Tuning a minibinder against a FeoA-like protein from Aureispira

The target is a ferrous iron transporter FeoA-like domain-containing protein from Aureispira, or possibly one domain of it: MVLTDLNVGEKAIIENFNNPQVELVMTDMGCPLGTTIELYHKTLSNGPISIKTASGNLLAIRSNEAKNLTIRKQ

The starting design is a 76-residue minibinder: NSEKRLTKYVTETLKDFFEDAIELVKKSDSEEGKKKEKKIKEFGKKQIKKIKGMNKKELRKAMKKAVKTLIKILNN

Backbone model:
């Protein structure tokens, strides 16, 4: 499944970014492969979503990146 | 340079986030929505100016602050 399939409050593990540039920036933001995340905010539009990490970081992710971000729901 | 790459990512992502939030509050066509729109625009302008020149630690904090602030405005 991909990140855009996750609902607010649900937790998942990042399995693949499917984009090397996204992987670099997300790793720099504290979300490398294998990170557990919680979906924090999602609009009804195709705008950005936000996630919370186990470390307490909070970041927005662009829609086109989230569509390709492979996760495993917990 | 990894800081330039991260600065570009944070800037572009937050601009999209602010624009999406503005579009959302405009749909209400209410006095409350107009107040939220003004707050988002003012905060967004200040945040985008501050991001230039930030290091990675500062960029992570700026992203967290921007997400928290924006969601608080939307839910208030």
């Amino acid at each position: 499944m991909v990140l855009t399939d996750l609902n607010v409050g649900e937790k998942a593990i990042i399995e693949n970014f499917n984009n090397p540039q996204v992987e670099l920036v997300m790793t720099d933001m504290g979300c490398p492969l294998g990170t557990t995340i919680e979906l924090y905010h999602k609009t009804l539009s195709n705008g950005p979503i936000s996630i919370k990490t186990a470390s307490g970081n909070l970041l927005a992710i662009r829609s086109n990146e989230a569509k390709n971000l492979t996760i495993r729901k917990q | 340079n990894s800081e330039k790459r991260l600065t570009k990512y944070v800037t572009e992502t937050l601009k999209d986030f602010f624009e999406d939030a503005i579009e959302l509050v405009k749909k209400s066509d209410s006095e409350e929505g107009k107040k939220k729109e003004k707050k988002i625009k003012e905060f967004g302008k200040k945040q985008i100016k501050k991001i230039k020149g930030m290091n990675k630690k500062e960029l992570r904090k700026a992203m967290k602050k921007a997400v928290k602030t924006l969601i608080k405005i939307l839910n208030n």

The site has a nonpolar middle, where the target's helical Val25 and Met29 join a strand carrying Leu58, Leu59, Ala60 and Ile61. Around it lie the charged Asp28, Arg62 and Glu65, and a loop containing Thr43, Ser45 and Pro48. The binder covers this surface with its first and third helices.

All structures and changes in binding described here are computer predictions rather than experimental observations. Each variant is built on the current lead, the best design so far, and mutations always refer to binder residues.

1. With p.Met63His, the variant scores below the starting design. Met63, on helix 3, rests against the target's Met29, Leu59 and Ala60. Histidine keeps those neighbors and adds a hydrogen bond to the Ala60 backbone, but binder residues 56, 64 and 67 each lose some packing. A rigid, polar ring probably fits this greasy patch less comfortably than flexible methionine.

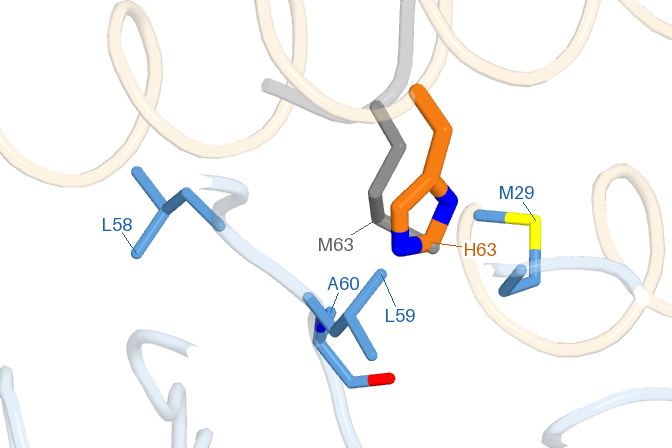
The p.Met63His mutation, with the old side chain in gray, the new one in orange, and target Met29, Leu58, Leu59 and Ala60 in blue. Throughout, dashed lines are the polar contacts of just the one model drawn; the description keeps to bonds found in a majority of the models.

2. The pair p.Arg5Leu/p.Thr13Lys is strongly disfavored by the calculation. On helix 1, Leu5 stays against the target's helix but cannot form arginine's salt bridge to Asp28. Lys13 gives up threonine's seat on target Ala60, Ile61 and Arg62 to pair with Glu65. Meanwhile, the binder's Tyr9 loses Glu65 and its Glu12 loses Arg62. The lysine may be displacing its neighbors, though either mutation could contribute.

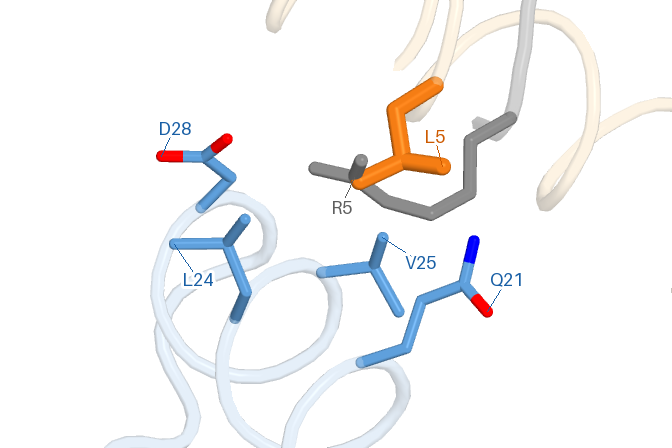
The p.Arg5Leu mutation beside target Gln21, Leu24, Val25 and Asp28.

3. The predicted effect of p.Val67Thr is negative. Val67, on helix 3, lies across the target's Leu58, Leu59 and Ala60, whereas threonine keeps only Leu58. The two side chains are nearly the same shape, so the likely problem is that a hydroxyl replaces a methyl group against a nonpolar stretch of strand.

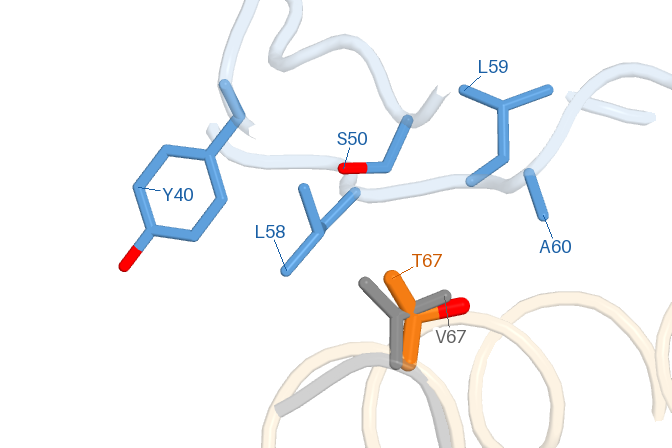
Position 67 in p.Val67Thr, with target Tyr40, Ser50 and Leu58 to Ala60.

4. With p.Arg5Phe, the modelled interaction gets weaker. The ring meets the target's Gln21 and Val25, but arginine's contact with target Leu24 and its salt bridge to Asp28 are gone. Arginine offers both a long carbon stem and a positive tip, a combination that seems to suit this helix better than a purely hydrophobic group.

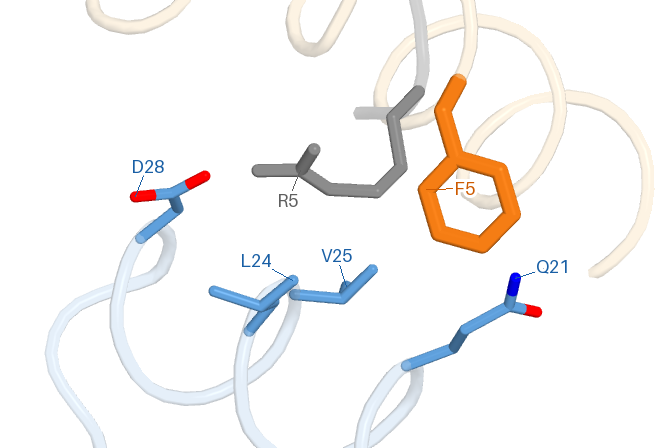
A view of p.Arg5Phe with target Gln21, Leu24, Val25 and Asp28.

5. The mutation p.Glu12Phe leaves the score about the same and is not kept. Glu12, on helix 1, forms a salt bridge with the target's Arg62, which phenylalanine only grazes. That bridge appears dispensable, perhaps because water competes well for charged groups and the binder's Asp16 already pairs with the same arginine.

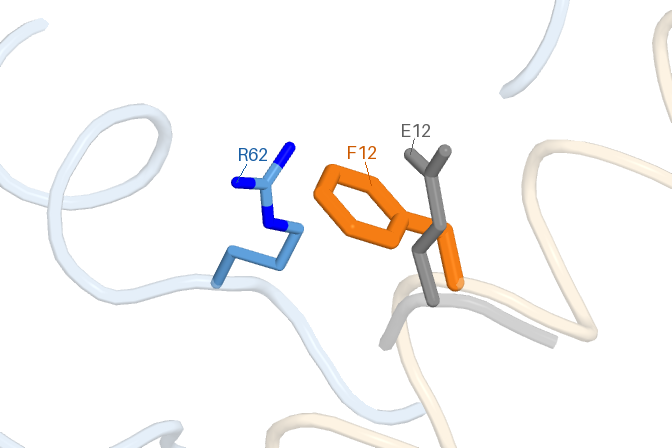
The p.Glu12Phe mutation next to target Arg62.

6. The p.Val67Ser variant is far inferior by the score. Serine still touches the target's Leu58 and makes a hydrogen bond to the Ala60 backbone, but valine's packing against Leu59 and Ala60 disappears. The binder's Lys64 also loses its bond to the backbone of target Gly56. Together with the milder threonine result, this suggests that the cost grows as nonpolar bulk is removed here.

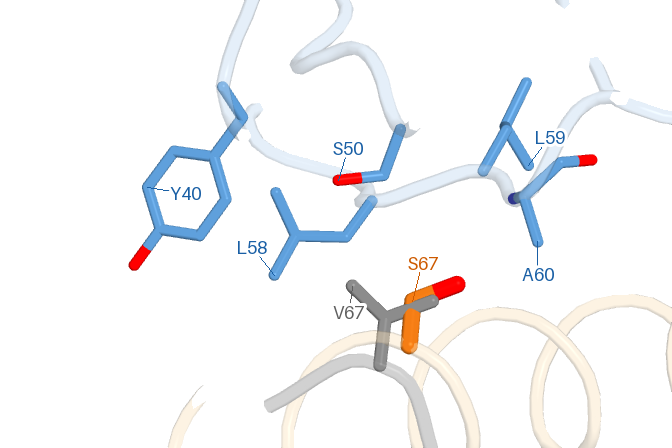
Position 67 in p.Val67Ser, with target Tyr40, Ser50 and Leu58 to Ala60.

7. The calculation is indifferent to p.Asp16Glu, so the starting design remains the current lead. On helix 1, both acids lean on the target's Pro48 and form a salt bridge with Arg62. The longer glutamate adds some packing against that arginine, but the chemistry is essentially unchanged.

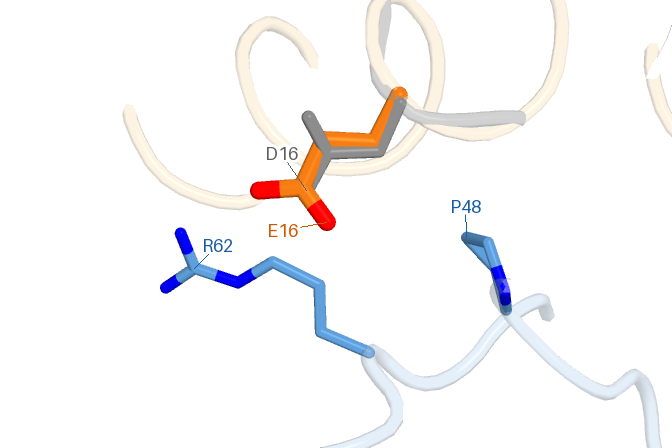
A view of p.Asp16Glu with target Pro48 and Arg62.

8. Combining p.Leu6Phe/p.Glu12Asp makes the modelled interaction much weaker. Phe6, on helix 1, touches the same target residues as leucine, Val25, Asp28 and Met29, while the binder's Lys56 stops packing against Asp28. The shorter Asp12 loses the salt bridge to target Arg62. Since variant 5 shed that bridge harmlessly, crowding by the ring is a plausible cause, although it is not tested alone.

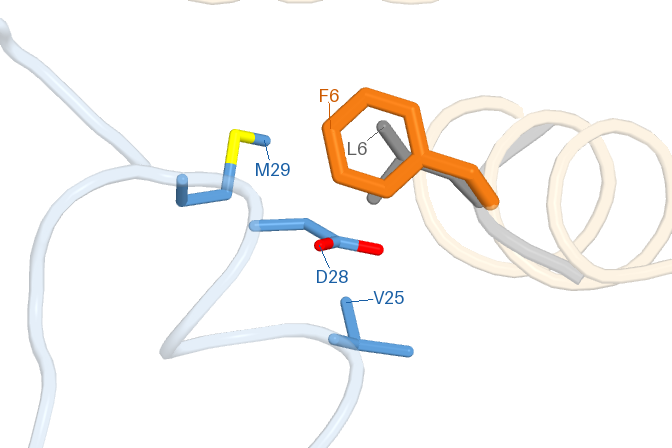
The p.Leu6Phe mutation among target Val25, Asp28 and Met29.

9. The mutation p.Leu74Val is disfavored by the calculation. Leu74, near the end of helix 3, only brushes the target's His41, and valine makes no lasting contact. Elsewhere, binder Leu24 gains a contact with target Leu44. These changes do not explain the result, though valine's lower preference for helices may matter.

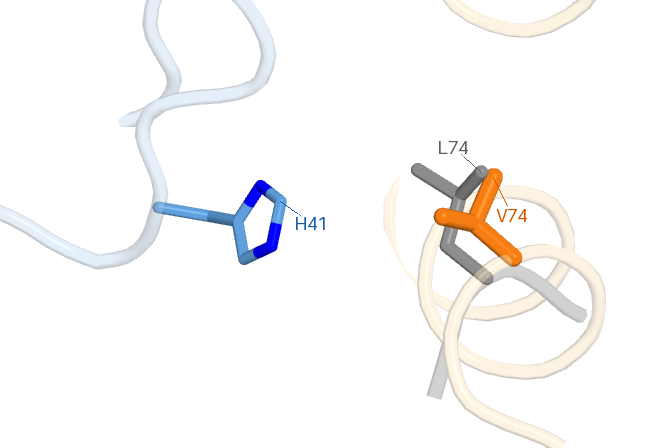
The p.Leu74Val mutation near target His41.

10. The double mutant p.Tyr9Ser/p.Asp20Ser scores far below the current lead. On helix 1, Tyr9 normally lies against target Val25 and Glu65 and hydrogen-bonds to the latter, while Asp20 bonds to the target loop's Thr43 and Ser45. With two serines, the binder settles in a different orientation: Ser9 bonds to target Gln21, and Ser20 to the backbone of target Arg62. One or both original residues probably help to position the helix.

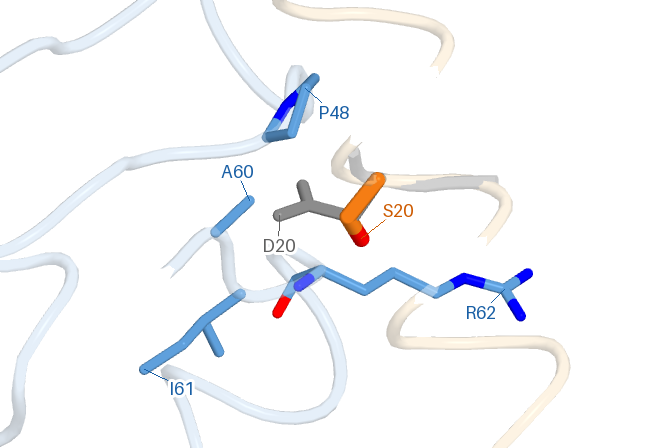
The p.Asp20Ser mutation with target Pro48, Ala60, Ile61 and Arg62, the old binder overlaid on the new pose.

11. The double mutant p.Phe17Leu/p.Leu24Thr scores above the starting design and becomes the current lead. On helix 1, Leu17 keeps phenylalanine's contacts with target Pro48 and Ala60. Binder position 24, previously without a stable partner, now grazes target Thr43, and the binder's Val67 loses its contact with Ala60. Leucine may fit more easily between loop and strand, but the contacts show no clear cause, and the two mutations cannot be credited separately.

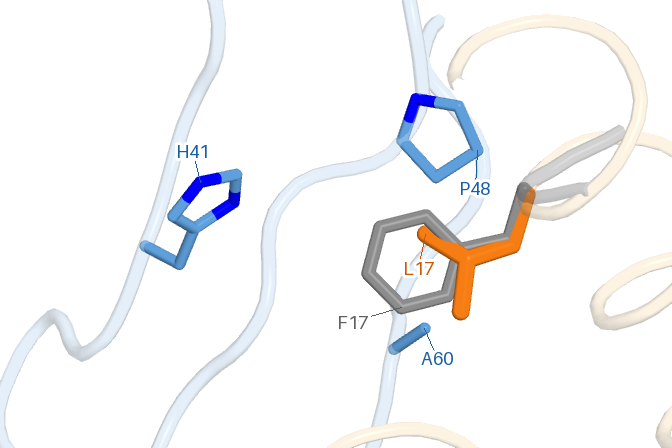
A view of p.Phe17Leu with target His41, Pro48 and Ala60.

12. On this new background, p.Val67Ile has a neutral predicted effect and is not carried forward. Valine here touches the target's Tyr40, Leu58 and Leu59. Isoleucine also reaches Ser50 and Ala60, but the binder's Leu17 loses Ala60 in turn. The extra carbon may simply redistribute packing over the same surface.

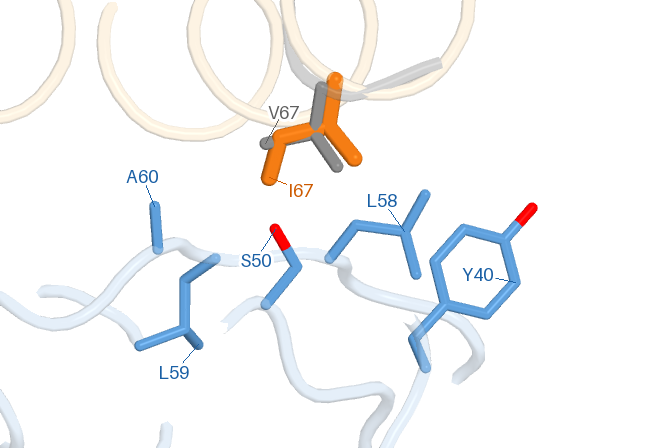
Position 67 in p.Val67Ile, with target Tyr40, Ser50 and Leu58 to Ala60.

13. The p.Tyr9Phe variant is superior by the score and takes over as the current lead. Removing the hydroxyl ends the hydrogen bond to target Glu65, while the ring stays against Val25 and Glu65. Elsewhere, binder Val67 trades target Tyr40 for Ala60, and binder Asp16 goes from a salt bridge with Arg62 to simple packing. In these partly nonpolar surroundings, the hydroxyl may cost more to strip of water than its bond repays.

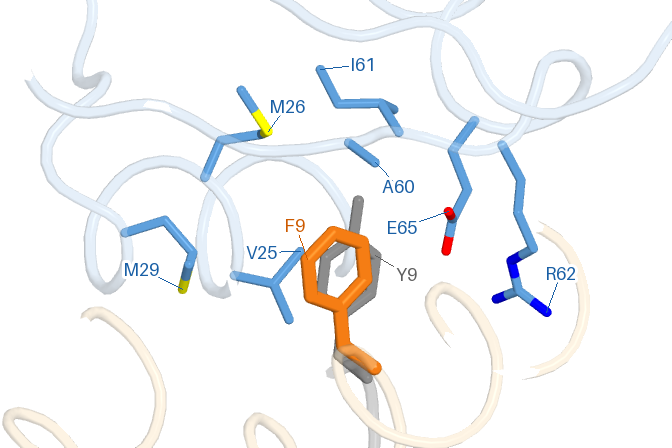
The p.Tyr9Phe mutation among target Val25, Met26, Met29, Ala60, Ile61, Arg62 and Glu65.

14. The charge reversal p.Glu19Lys scores level with the current lead, which stays in place. Position 19 is on helix 1, but neither glutamate nor lysine makes a persistent contact with the target, which is presumably why its charge matters so little.

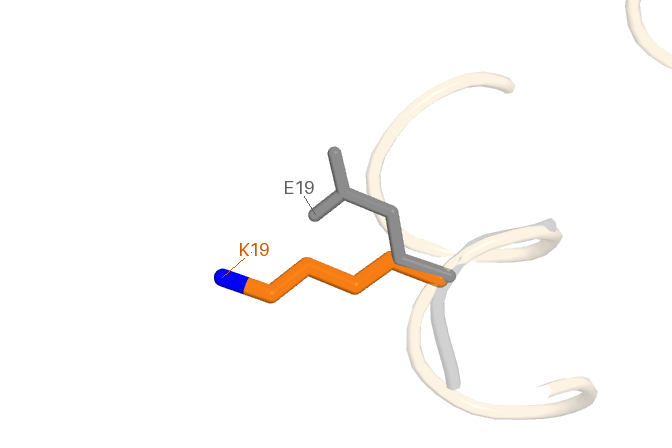
The p.Glu19Lys mutation, with no target residue close enough to draw.

15. For p.Phe9Gln/p.Val67Ile, the predicted effect is negative. Gln9 keeps target Val25 but loses Glu65, and the binder's Arg5 comes away from target Leu24 and Val25. Ile67 adds target Tyr40 and Ser50, and binder Asp16 regains its salt bridge. Because isoleucine was neutral in variant 12, exchanging the ring at position 9 for a flexible, polar chain is the likelier cause.

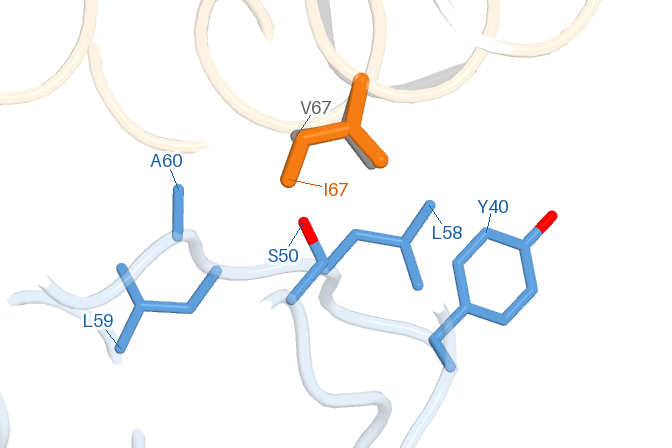
The p.Val67Ile mutation in this pair, with target Tyr40, Ser50 and Leu58 to Ala60.

16. With p.Lys64Glu, the modelled interaction is essentially unchanged, and lysine stays. Lys64, on helix 3, rests on the target's Leu58 and hydrogen-bonds to the Gly56 backbone. Glutamate lies against target Asn57 and Leu58 and bonds to the Leu58 backbone instead. Neither forms a salt bridge, which may explain why either charge serves.

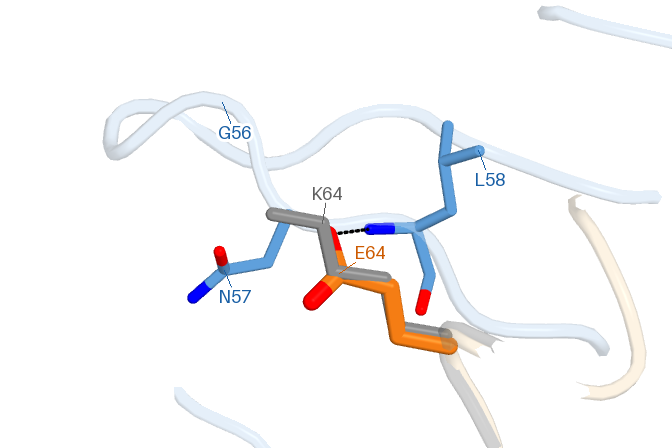
A view of p.Lys64Glu with target Gly56, Asn57 and Leu58.

17. The combination p.Glu12Asp/p.Lys64Glu roughly ties with the current lead and is not adopted. Asp12 loses the salt bridge and scarcely reaches target Arg62, while Glu64 repeats its switch from target Gly56 to Asn57 and Leu58. This tolerance of Asp12 strengthens the suspicion that Phe6 drives the large drop in variant 8.

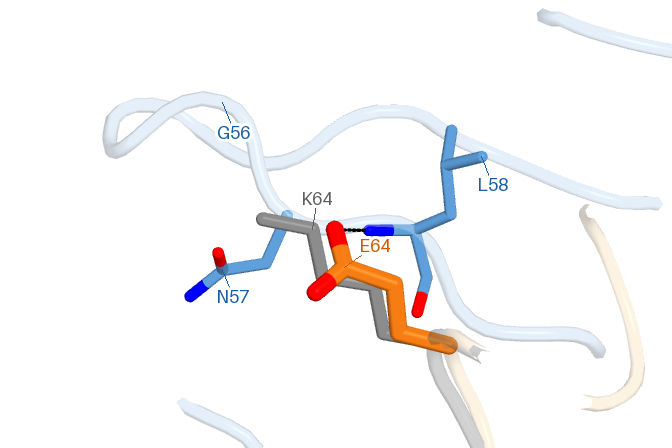
The p.Lys64Glu mutation in this pair, beside target Gly56, Asn57 and Leu58.

18. The calculation disfavors p.Ser2Ala/p.Leu17Gln. At the start of helix 1, serine and alanine both just skim target Asp28. Gln17 keeps target Pro48 and gains a hydrogen bond to Ser50 but loses leucine's contact with Ala60, and the binder's Phe9 slips off Glu65. A polar amide in a nonpolar slot is a reasonable explanation, although a contribution from Ala2 cannot be excluded.

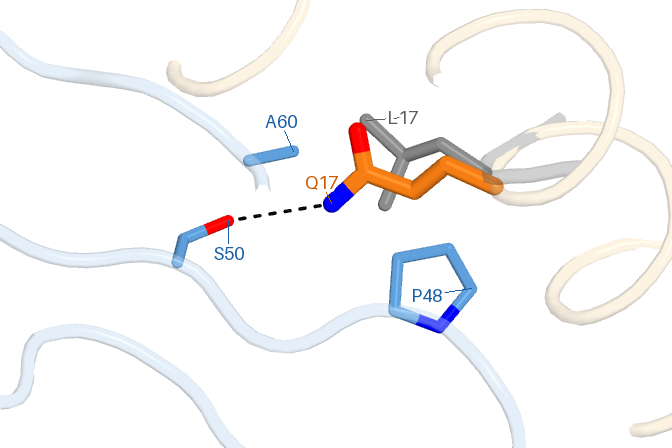
The p.Leu17Gln mutation with target Pro48, Ser50 and Ala60.

19. The pair p.Leu6Met/p.Leu17Ile has a large negative predicted effect. Met6 retains target Asp28 but loses leucine's hydrophobic partners, Val25 and Met29. Ile17 still meets target Pro48 and Ala60, while binder Asp16 leaves Pro48 and regains its bridge to Arg62. Lost packing at position 6 may be responsible, as may isoleucine's branching close to the helix backbone. Either way, staying hydrophobic does not seem to be enough.

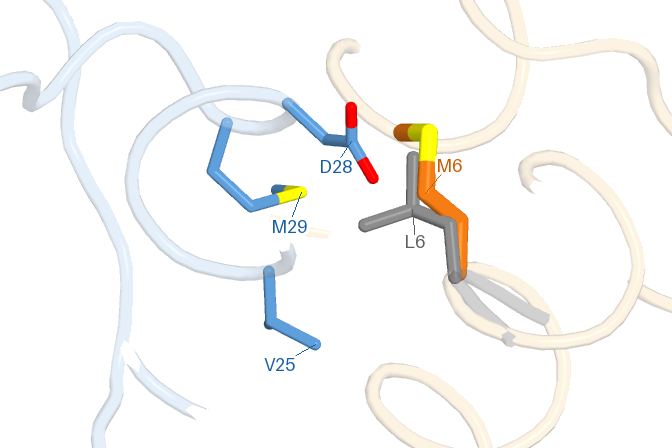
A view of p.Leu6Met with target Val25, Asp28 and Met29.

The best design overall is variant 13, which carries p.Tyr9Phe/p.Phe17Leu/p.Leu24Thr, scores far above the start and has a confidently predicted interface.

Its sequence is: NSEKRLTKFVTETLKDLFEDAIETVKKSDSEEGKKKEKKIKEFGKKQIKKIKGMNKKELRKAMKKAVKTLIKILNN

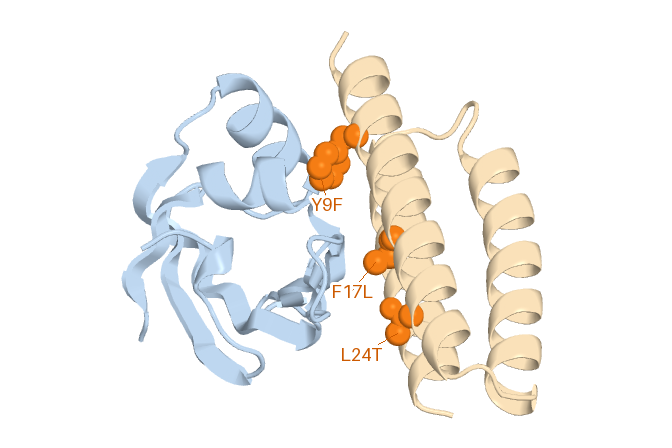
The final complex, with the target in pale blue, the binder in pale orange and the side chains that differ from the start as orange spheres.

For this target, the predictions favor a closely fitted hydrophobic face spread over two helices. On helix 1, that means leucine at position 6 against target Val25 and Met29, and phenylalanine at 9 against Val25 and Glu65. Leucine at 17, favored together with threonine at 24, covers target Pro48 and Ala60. On helix 3, methionine at 63 and valine or isoleucine at 67 suit the target strand from Leu58 to Ala60.

Around that face, the favored design keeps arginine at 5, although its salt bridge is absent from the final model, and leucine at 74. It also keeps Thr13 against target Ala60 to Arg62, and Asp20 bonded to the target's loop, though neither is tested alone. The binder's Lys56, Arg60, Lys68 and Ile71 make contacts too, but are never varied. Positions 12, 16, 19 and 64 tolerate the substitutions tried.

The predictions argue against polar side chains at binder positions 9, 17, 63 and 67, even when they offer a new hydrogen bond, and for caution in reshaping Leu6. In the middle of this site, they favor nonpolar side chains that match the shape of the surface.